A nanobody series against a bacterial peptidase A2 domain-containing protein

The site examined here posed a problem of mixed chemistry. It combined strands bearing aromatic and aliphatic side chains with loops rich in polar and charged groups. A binder had to cover the nonpolar surface while replacing the hydrogen bonds that any buried polar group would lose with water. The target was a bacterial peptidase A2 domain-containing protein, possibly represented by a single domain, and the binder was a 126-residue nanobody. All structures and outcomes were computed by structure prediction, and none was measured in an assay.

Target sequence: MITKVKIKFISPIDGSVSDTPTEHAIPVVPLTVWPSSSKDINVYKPNGLKAGAYALIDTGADLCYVDSDFADDLKLPIAEKTTVSGATSTIETTVRHAVISFTEDERVFSTELTSVPLVSNGRKFQVVFGMQLIKMGALTMDFSNQVFELTFFN

Starting nanobody sequence: QVQLVESGGGLVQAGGSLRLSCAASGRTDSIDLMGWFRQAQGKEREFVATILLFNGKTYYTNSVKGRFTISRDDATNTVYLQMNSLKPEDTAIYYCAAGRITVNTLVRNPKDYAYWGQGTQVTVSS

In silico complex, binder last:
Amino acid sequence: MITKVKIKFISPIDGSVSDTPTEHAIPVVPLTVWPSSSKDINVYKPNGLKAGAYALIDTGADLCYVDSDFADDLKLPIAEKTTVSGATSTIETTVRHAVISFTEDERVFSTELTSVPLVSNGRKFQVVFGMQLIKMGALTMDFSNQVFELTFFN
Amino acid sequence: QVQLVESGGGLVQAGGSLRLSCAASGRTDSIDLMGWFRQAQGKEREFVATILLFNGKTYYTNSVKGRFTISRDDATNTVYLQMNSLKPEDTAIYYCAAGRITVNTLVRNPKDYAYWGQGTQVTVSS
């Protein structure tokens, strides 16, 4: 089974989204995030929390990240405590369990996301897909043929 | 290990209804999704419906949308398949399946389900 996810382009200025690359827009994929608490199936009863988000495609990042407020609002379970080095300081934070799926996609992923400030720092996305997730598939950025997609196999 | 026990199959006239049940027992903390597959005589096993246990998201094959409803009992690890407006083409052995969401899971793919019931026969007469 092959799953293709269209990459969209989001303006870092106003958050507008386009199917084609605009001058300053950056590549994102739309997705849905759920808490990954298979042990706590009773969370389902009050509606099961979920939220739509945009994930930045970032080949320069090793790990995957999630916006701290978004993760807290969604009650993503804490996997462990960790630290993240910022530009001016080291931040204590948490790694969160999550299930993600791409919009209109039947493929789901259980993953860990390191919680960091994104939206409060002016970012227009709630998730960062680093190489840990990107390398599970193929990334196509073909400006000549206007093909922008993330492909998952098997 | 997880054991799955189906019930509710049988013979029904076209246009009728049946409700299938699947009870999960054992290491049920190791399952994230439960669903139904079916196999008609001489055909490959095909996806019918699945529900994600932790958030209630449902998936259906196109031929059953609007007629079949998958649901979960709020008290147990039991899922149901309500099958309405049954057609002769719905005749099959219906299998309950359960699995865990891993780093790459297709909810419609039988290979991503680790646990299976013995199946229950549904026969729809014209």

Residues were numbered sequentially along each chain, without an antibody numbering scheme. In the starting model, the binder's CDR2 loop lay against target Trp34, while its CDR3 loop ran along target Glu106 to Ser110. A script chose the edits, and each variant was built on and compared with the best design so far, termed the reference.

(1) The edits F54D in CDR2 and R100Y in CDR3 had a large negative predicted effect. In the reference, binder Phe54 rested against target Trp34 and Val99, whereas binder Arg100 had no consistent target partner. The variant could not be placed reliably. Putting a carboxylate beside nonpolar side chains was a plausible cause, although the edit at position 100 could also have contributed.

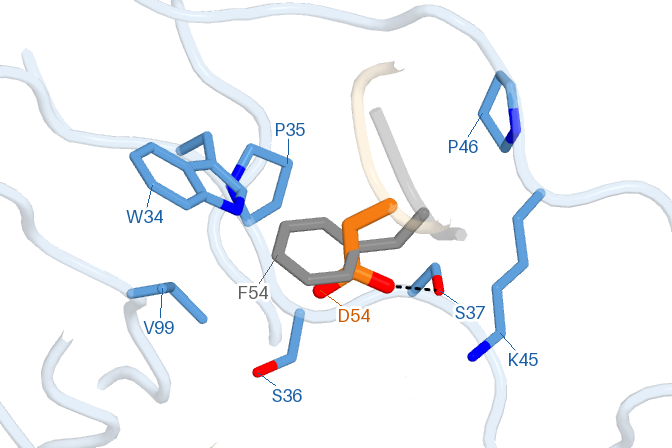
F54D near target Trp34, Pro35 and Val99, with the old side chain in gray, the new one in orange and target residues in blue. Throughout, dashed lines are the polar contacts of just the one model drawn; some don't hold up in repeat predictions, and the text doesn't count them.

(2) With V103D and V107G, both in CDR3, computed binding went down sharply. Binder Val103 had touched target Met136, and binder Val107 had lain against target Glu106 and shared a main-chain hydrogen bond with it. No dependable binding mode emerged. Aspartate presumably suited the methionine surface poorly, and glycine may have loosened the paired backbone, but the two effects were not separated.

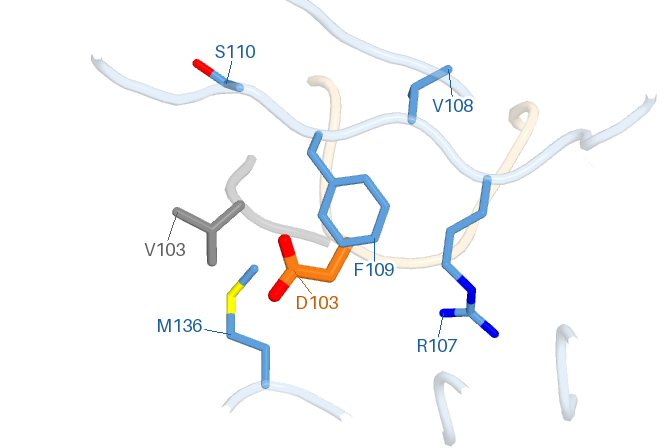
V103D, overlaid on the reference pose, with target Phe109, Ser110 and Met136.

(3) The variant carrying T102I and V103D was much less likely to bind, by the model. Binder Thr102 had formed a main-chain hydrogen bond with target Ser110, next to the contact between binder Val103 and target Met136. The position of the nanobody was again uncertain. The recurrence of Asp103 cast suspicion on a charge there, without clearing Ile102.

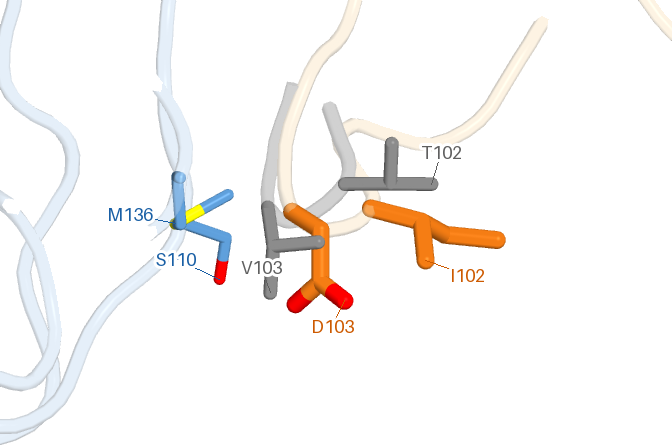
V103D and T102I beside target Ser110 and Met136.

(4) Combining I31L in CDR1 with T102G in CDR3 was predicted to be helpful. Neither residue at binder position 31 engaged the target consistently, and Gly102 kept the main-chain hydrogen bond to target Ser110, so that bond did not need the threonine side chain. In the binder's framework, Arg72 gained contact with target Tyr44, and Asp74 lost its salt bridge to target Lys45. Glycine may have let the loop settle more easily, but the contacts did not clearly explain the gain. Both edits entered the reference.

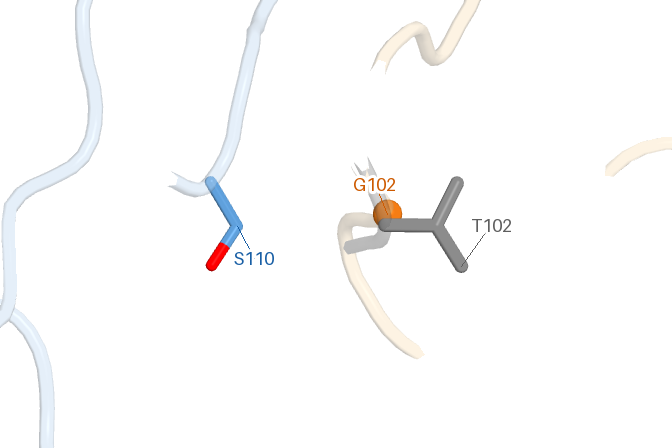
T102G beside target Ser110.

(5) The CDR2 edits N55P and Y59V raised computed binding substantially. Binder Pro55 lay against target Trp34, as the asparagine had, while position 59 exchanged target Glu106 for Asp105. The pose shifted, bringing binder Leu52 against Trp34 and binder Phe54 against target Pro35 and Lys45. Phe54 left target Val99, and binder Arg72 and Arg108 lost their close contacts with target Tyr44 and Glu106, respectively. Proline could have stiffened the loop while offering a nonpolar ring to the indole, and the smaller valine could have allowed the shift. Both were carried forward, their individual shares unknown.

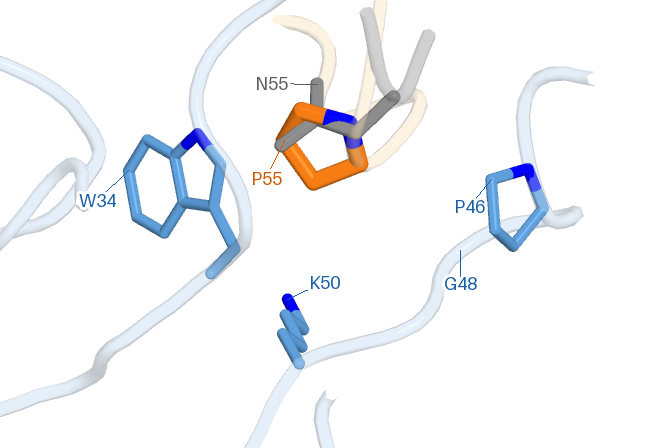
N55P among target Trp34, Pro46, Gly48 and Lys50.

(6) The predicted effect of the single edit F54Q was positive. Binder Phe54 had contacted target Trp34, Pro35, Lys45 and Pro46. Gln54 stayed against Trp34 and Pro35 and added hydrogen bonds from its side chain to target Asn47 and to the backbone of Asn47 and Leu49. Its main chain also bonded to target Gly48, and binder Pro55 reached target Lys50. Glutamine apparently suited this boundary because its methylene groups could cover the nonpolar rings while its amide satisfied the polar loop. This variant became the reference.

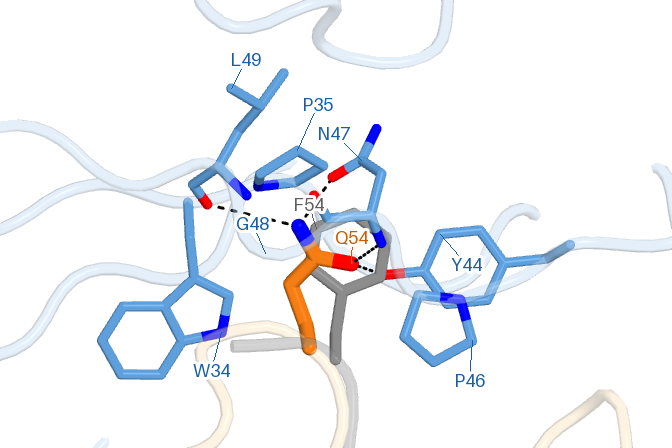
F54Q with target Trp34, Pro35, Asn47, Gly48 and Leu49.

(7) G102Y, made alone, was predicted to be very harmful. Binder Gly102 had supplied the main-chain hydrogen bond to target Ser110, and with tyrosine the model found no convincing arrangement of the complex. Because threonine had made the same bond earlier, glycine was not strictly required for it. The aromatic ring more probably crowded the interface or distorted CDR3.

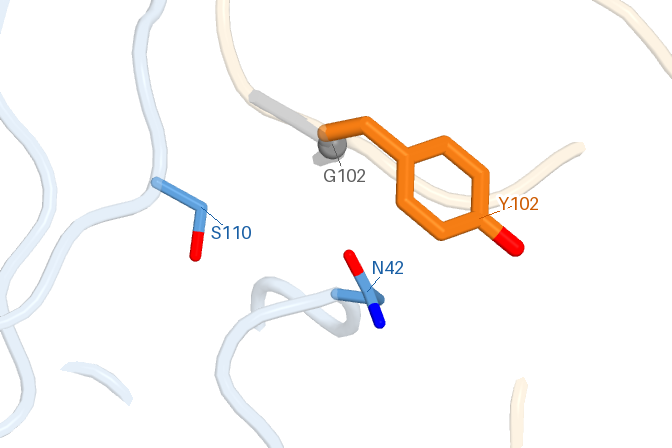
G102Y near target Asn42 and Ser110.

(8) Computed binding fell steeply with P55S and G102S. In the reference, binder Pro55 touched target Trp34 and Lys50, and binder Gly102 paired with target Ser110. The variant had no reliable pose from which to read new contacts. Serine lacks both the rigidity of proline and the conformational freedom of glycine, so either loop might have been disturbed.

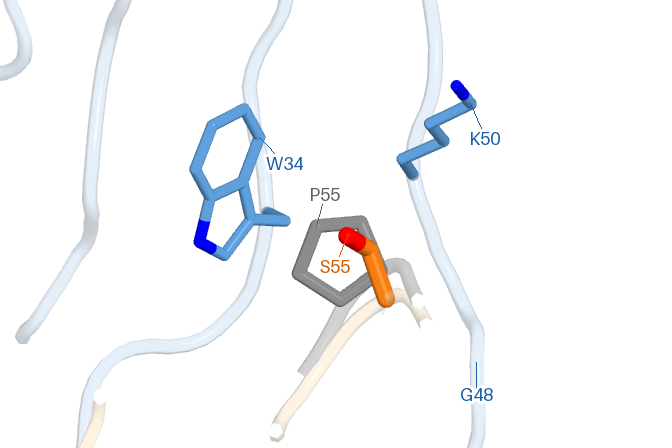
P55S, overlaid on the reference pose, with target Trp34, Gly48 and Lys50.

(9) Q54I together with R100Y made binding far less likely, by the model. Binder Ile54 contacted target Trp34 through Ser37 and kept the main-chain bond to target Gly48, but it could not reproduce the amide's bonds to Asn47 and Leu49. Binder position 100 remained without a regular partner. Added contact surface seemed a poor substitute for the polar bonds, although an indirect effect of Tyr100 remained possible.

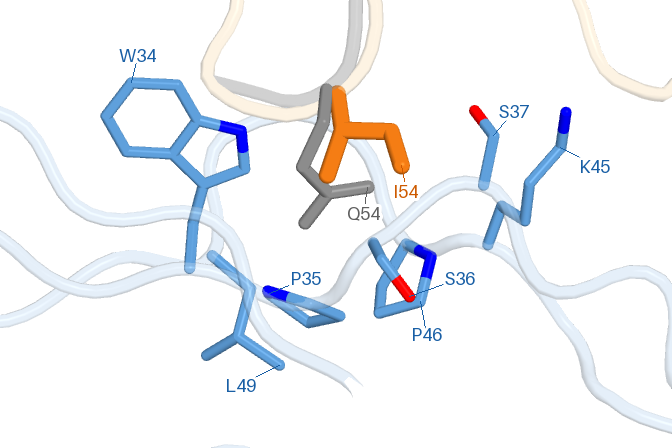
Q54I with target Trp34, Pro35, Ser36, Ser37 and Leu49.

(10) For R27G in CDR1 with P55S, the predicted effect was strongly negative. Binder position 27 had no persistent target contact before or after. Binder Ser55 still touched target Trp34 but no longer Lys50, and neighboring Gln54 gained contact with target Pro46 while losing its bond to the Leu49 backbone. This suggested that proline helped to position the glutamine, though P55S was never tested alone.

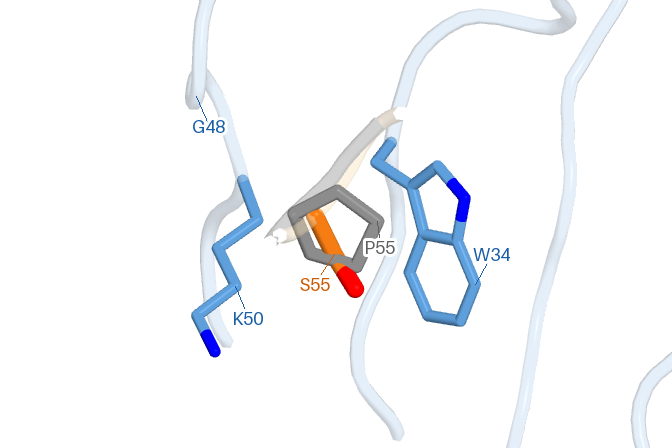
P55S beside target Trp34, Gly48 and Lys50.

(11) The CDR1 edit D29E was predicted to be harmless, leaving the ranking about the same. Binder Asp29 had rested against target Ile41, whereas Glu29 only grazed Ile41 and Ser37. The edit preserved the charge at what appeared to be a tolerant edge of the interface. It was not carried forward.

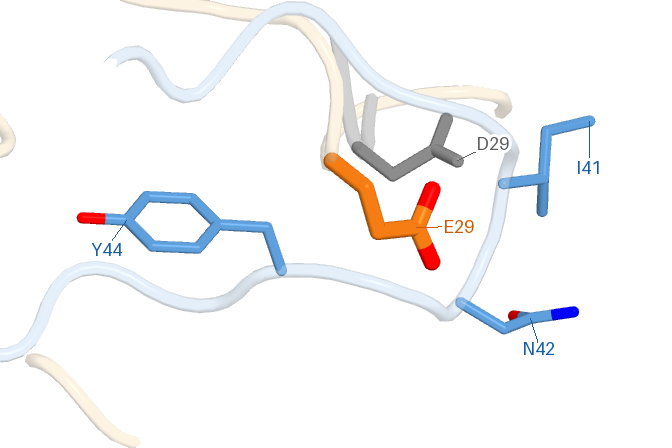
D29E near target Ile41, Asn42 and Tyr44.

(12) S30R in CDR1 and R108L in CDR3 lowered computed binding greatly. Binder Ser30 had brushed target Ser37, and Arg30 found no lasting partner. Binder Arg108 had formed a salt bridge with target Asp105 and a hydrogen bond to its backbone, whereas Leu108 merely lay against target Glu106. Binder Gln54 traded its bond to target Gly48 for one to Trp34, and binder Ile101 and Val107 lost contact with target Phe109 and Val108, respectively. Removing a positive charge from this acidic loop was the most direct explanation, but not an isolated one.

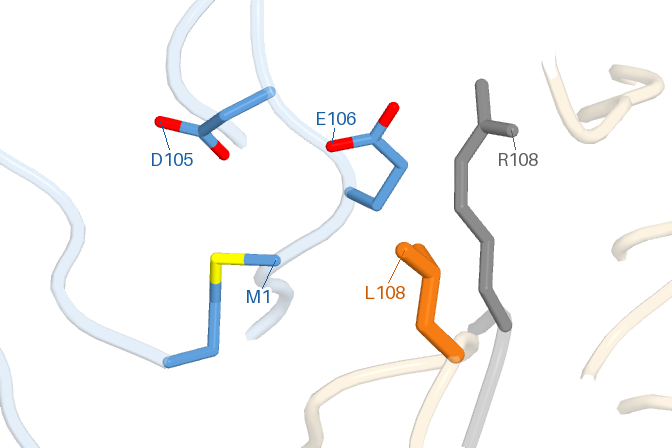
R108L with target Met1, Asp105 and Glu106.

(13) The variant with Q54V and V103G was less likely to bind, by the model. Binder Val54 retained only the contact with target Trp34, giving up Pro35 and the hydrogen bonds to Asn47, Gly48 and Leu49. Binder Gly103, like the valine in this reference, only skimmed target Phe109, Ser110 and Met136. The contact changes therefore pointed mainly to position 54, where valine was short and had no polar group.

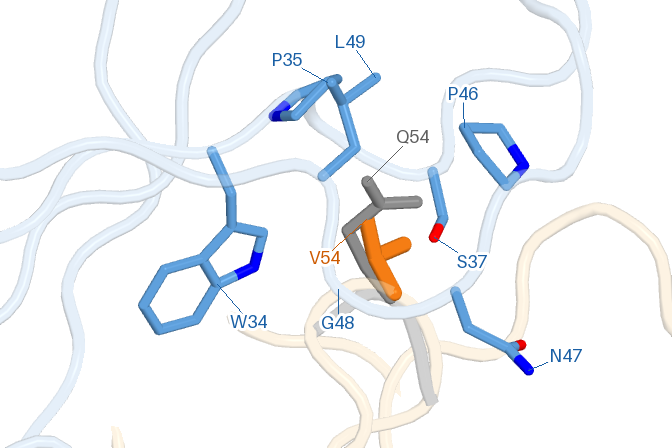
Q54V with target Trp34, Pro35, Asn47, Gly48 and Leu49.

(14) The pair L53I in CDR2 and V107K in CDR3 was predicted to be highly harmful. Binder Leu53 had only marginal contact with target Pro46, but binder Val107 had touched target Asp105, Glu106 and Val108 and paired with the Glu106 backbone. The variant could not be positioned with confidence, despite offering lysine to an acidic loop. A compact, strand-favoring side chain may have mattered more than charge, or branching at position 53 may have disturbed CDR2.

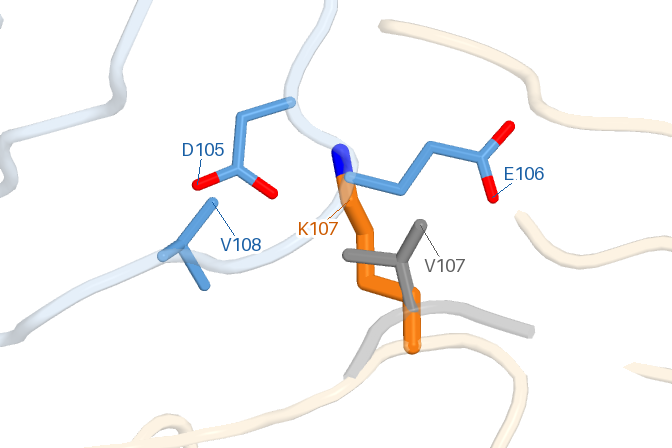
V107K with target Asp105, Glu106 and Val108.

(15) With R27F and N104E, computed binding was essentially unchanged. Binder Phe27 gained a contact with target Ile41. Binder Asn104 had touched target Phe109 and hydrogen-bonded to Arg107 and the Phe153 backbone. Glu104 lost the Phe153 bond but formed a salt bridge with Arg107 and lay against Arg107, Phe109 and Met136. Binder Ile101 and Leu106 lost contact with target Phe109 and Glu106, respectively. Gains and losses may have cancelled, and the reference was retained.

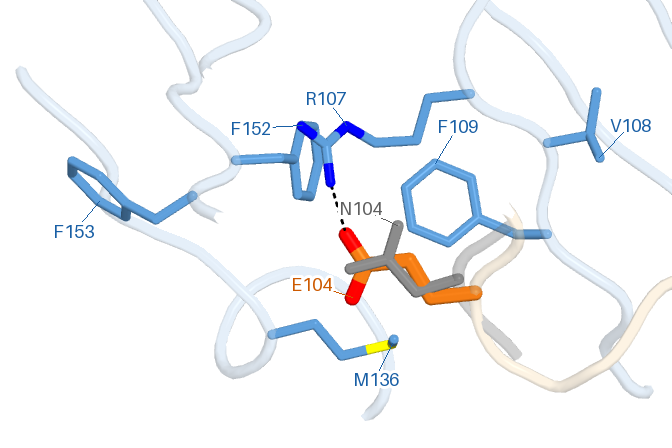
N104E with target Arg107, Phe109, Met136 and Phe153.

(16) Q54E combined with the reversion V59Y had a strongly negative predicted effect. Binder Glu54 kept none of the glutamine's contacts and instead bonded through its backbone to target Trp34. Binder Tyr59 returned from target Asp105 to Glu106, and binder Arg108 formed a salt bridge with Glu106 while losing its bond to the Asp105 backbone. Binder Pro55 moved from target Lys50 to Gly48, and binder Val107 left target Val108. A carboxylate cannot donate hydrogen bonds as an amide does, which could explain the changes at position 54, while tyrosine may have partly undone the earlier shift.

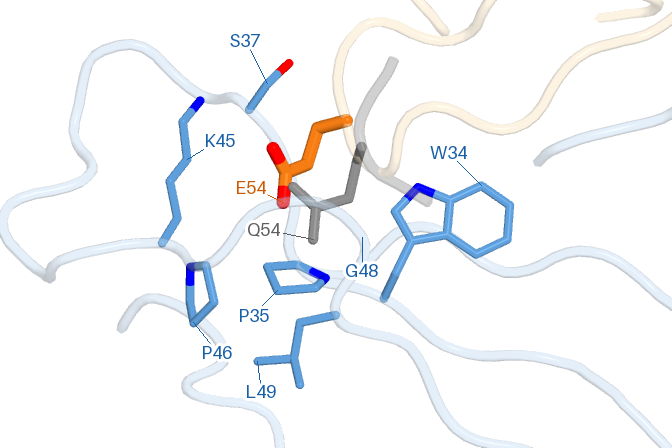
Q54E with target Trp34, Pro35, Gly48 and Leu49.

(17) The CDR3 edits R100A and T105L sent computed binding far down. Binder position 100 again had no stable target contact, and binder Leu105 preserved threonine's side-chain contact and main-chain bond with target Val108. The edited positions' own contacts thus did not explain the result. Nearby, the bond to target Ser110 passed from binder Gly102 to Val103, binder Asn104 lost its bond to target Phe153, and binder Leu106 left target Glu106. Either edit might have altered the shape of the loop.

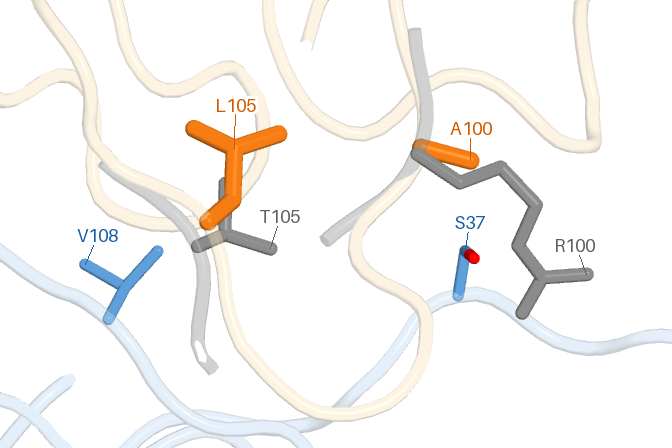
T105L and R100A with target Ser37 and Val108.

(18) K57R in CDR2 with N104W in CDR3 left the nanobody much less likely to bind, by the model. Binder Lys57 had only lightly touched target Glu104 and Asp105, whereas binder Asn104 had bonded to target Arg107 and Phe153 beside Phe109. No trustworthy pose was obtained. Since K57R was conservative, the bulky indole at a polar position was the likelier cause, although this was not tested separately.

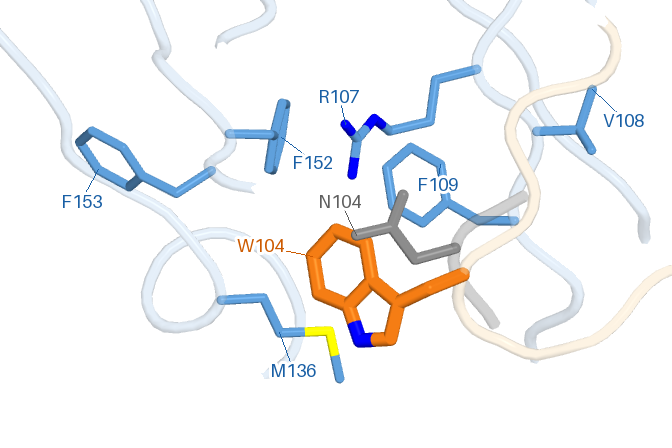
N104W with target Arg107, Phe109, Met136 and Phe153.

The best design overall was variant 6, which carried I31L, F54Q, N55P, Y59V and T102G. Its interface was modelled with confidence, and its predicted binding was far better than that of the starting nanobody.

Final nanobody sequence: QVQLVESGGGLVQAGGSLRLSCAASGRTDSLDLMGWFRQAQGKEREFVATILLQPGKTVYTNSVKGRFTISRDDATNTVYLQMNSLKPEDTAIYYCAAGRIGVNTLVRNPKDYAYWGQGTQVTVSS

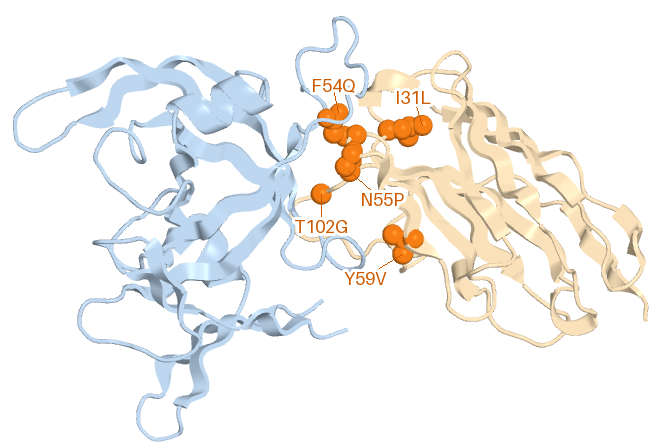
The final complex, with the target in pale blue, the binder in pale orange and the side chains that differ from the start as orange spheres.

Taken together, the predictions favored a binder that held two regions of the target. At Trp34 and the Asn47 to Lys50 loop, they favored nonpolar contact from binder Leu52 and Pro55, with a neutral amide at position 54 to bond to the loop. Along target Asp105 to Ser110, they favored main-chain pairing through binder positions 102, 105 and 107, in the form of glycine, threonine and valine. Binder Ile101 covered the nonpolar patch of target Val99, Val108 and Phe109, a modest polar side chain at 104 met target Arg107, and binder Val59 and Arg108 met target Asp105.

The predictions disfavored tyrosine at binder position 102. On the weaker evidence of paired edits, they also argued against acidic or aliphatic side chains at 54, serine at 55, aspartate at 103, tryptophan at 104, leucine at 105 or 108, and glycine or lysine at 107. Every variant that replaced binder Arg100 also fared poorly, so the absence of a target contact did not establish that a position was safe to change.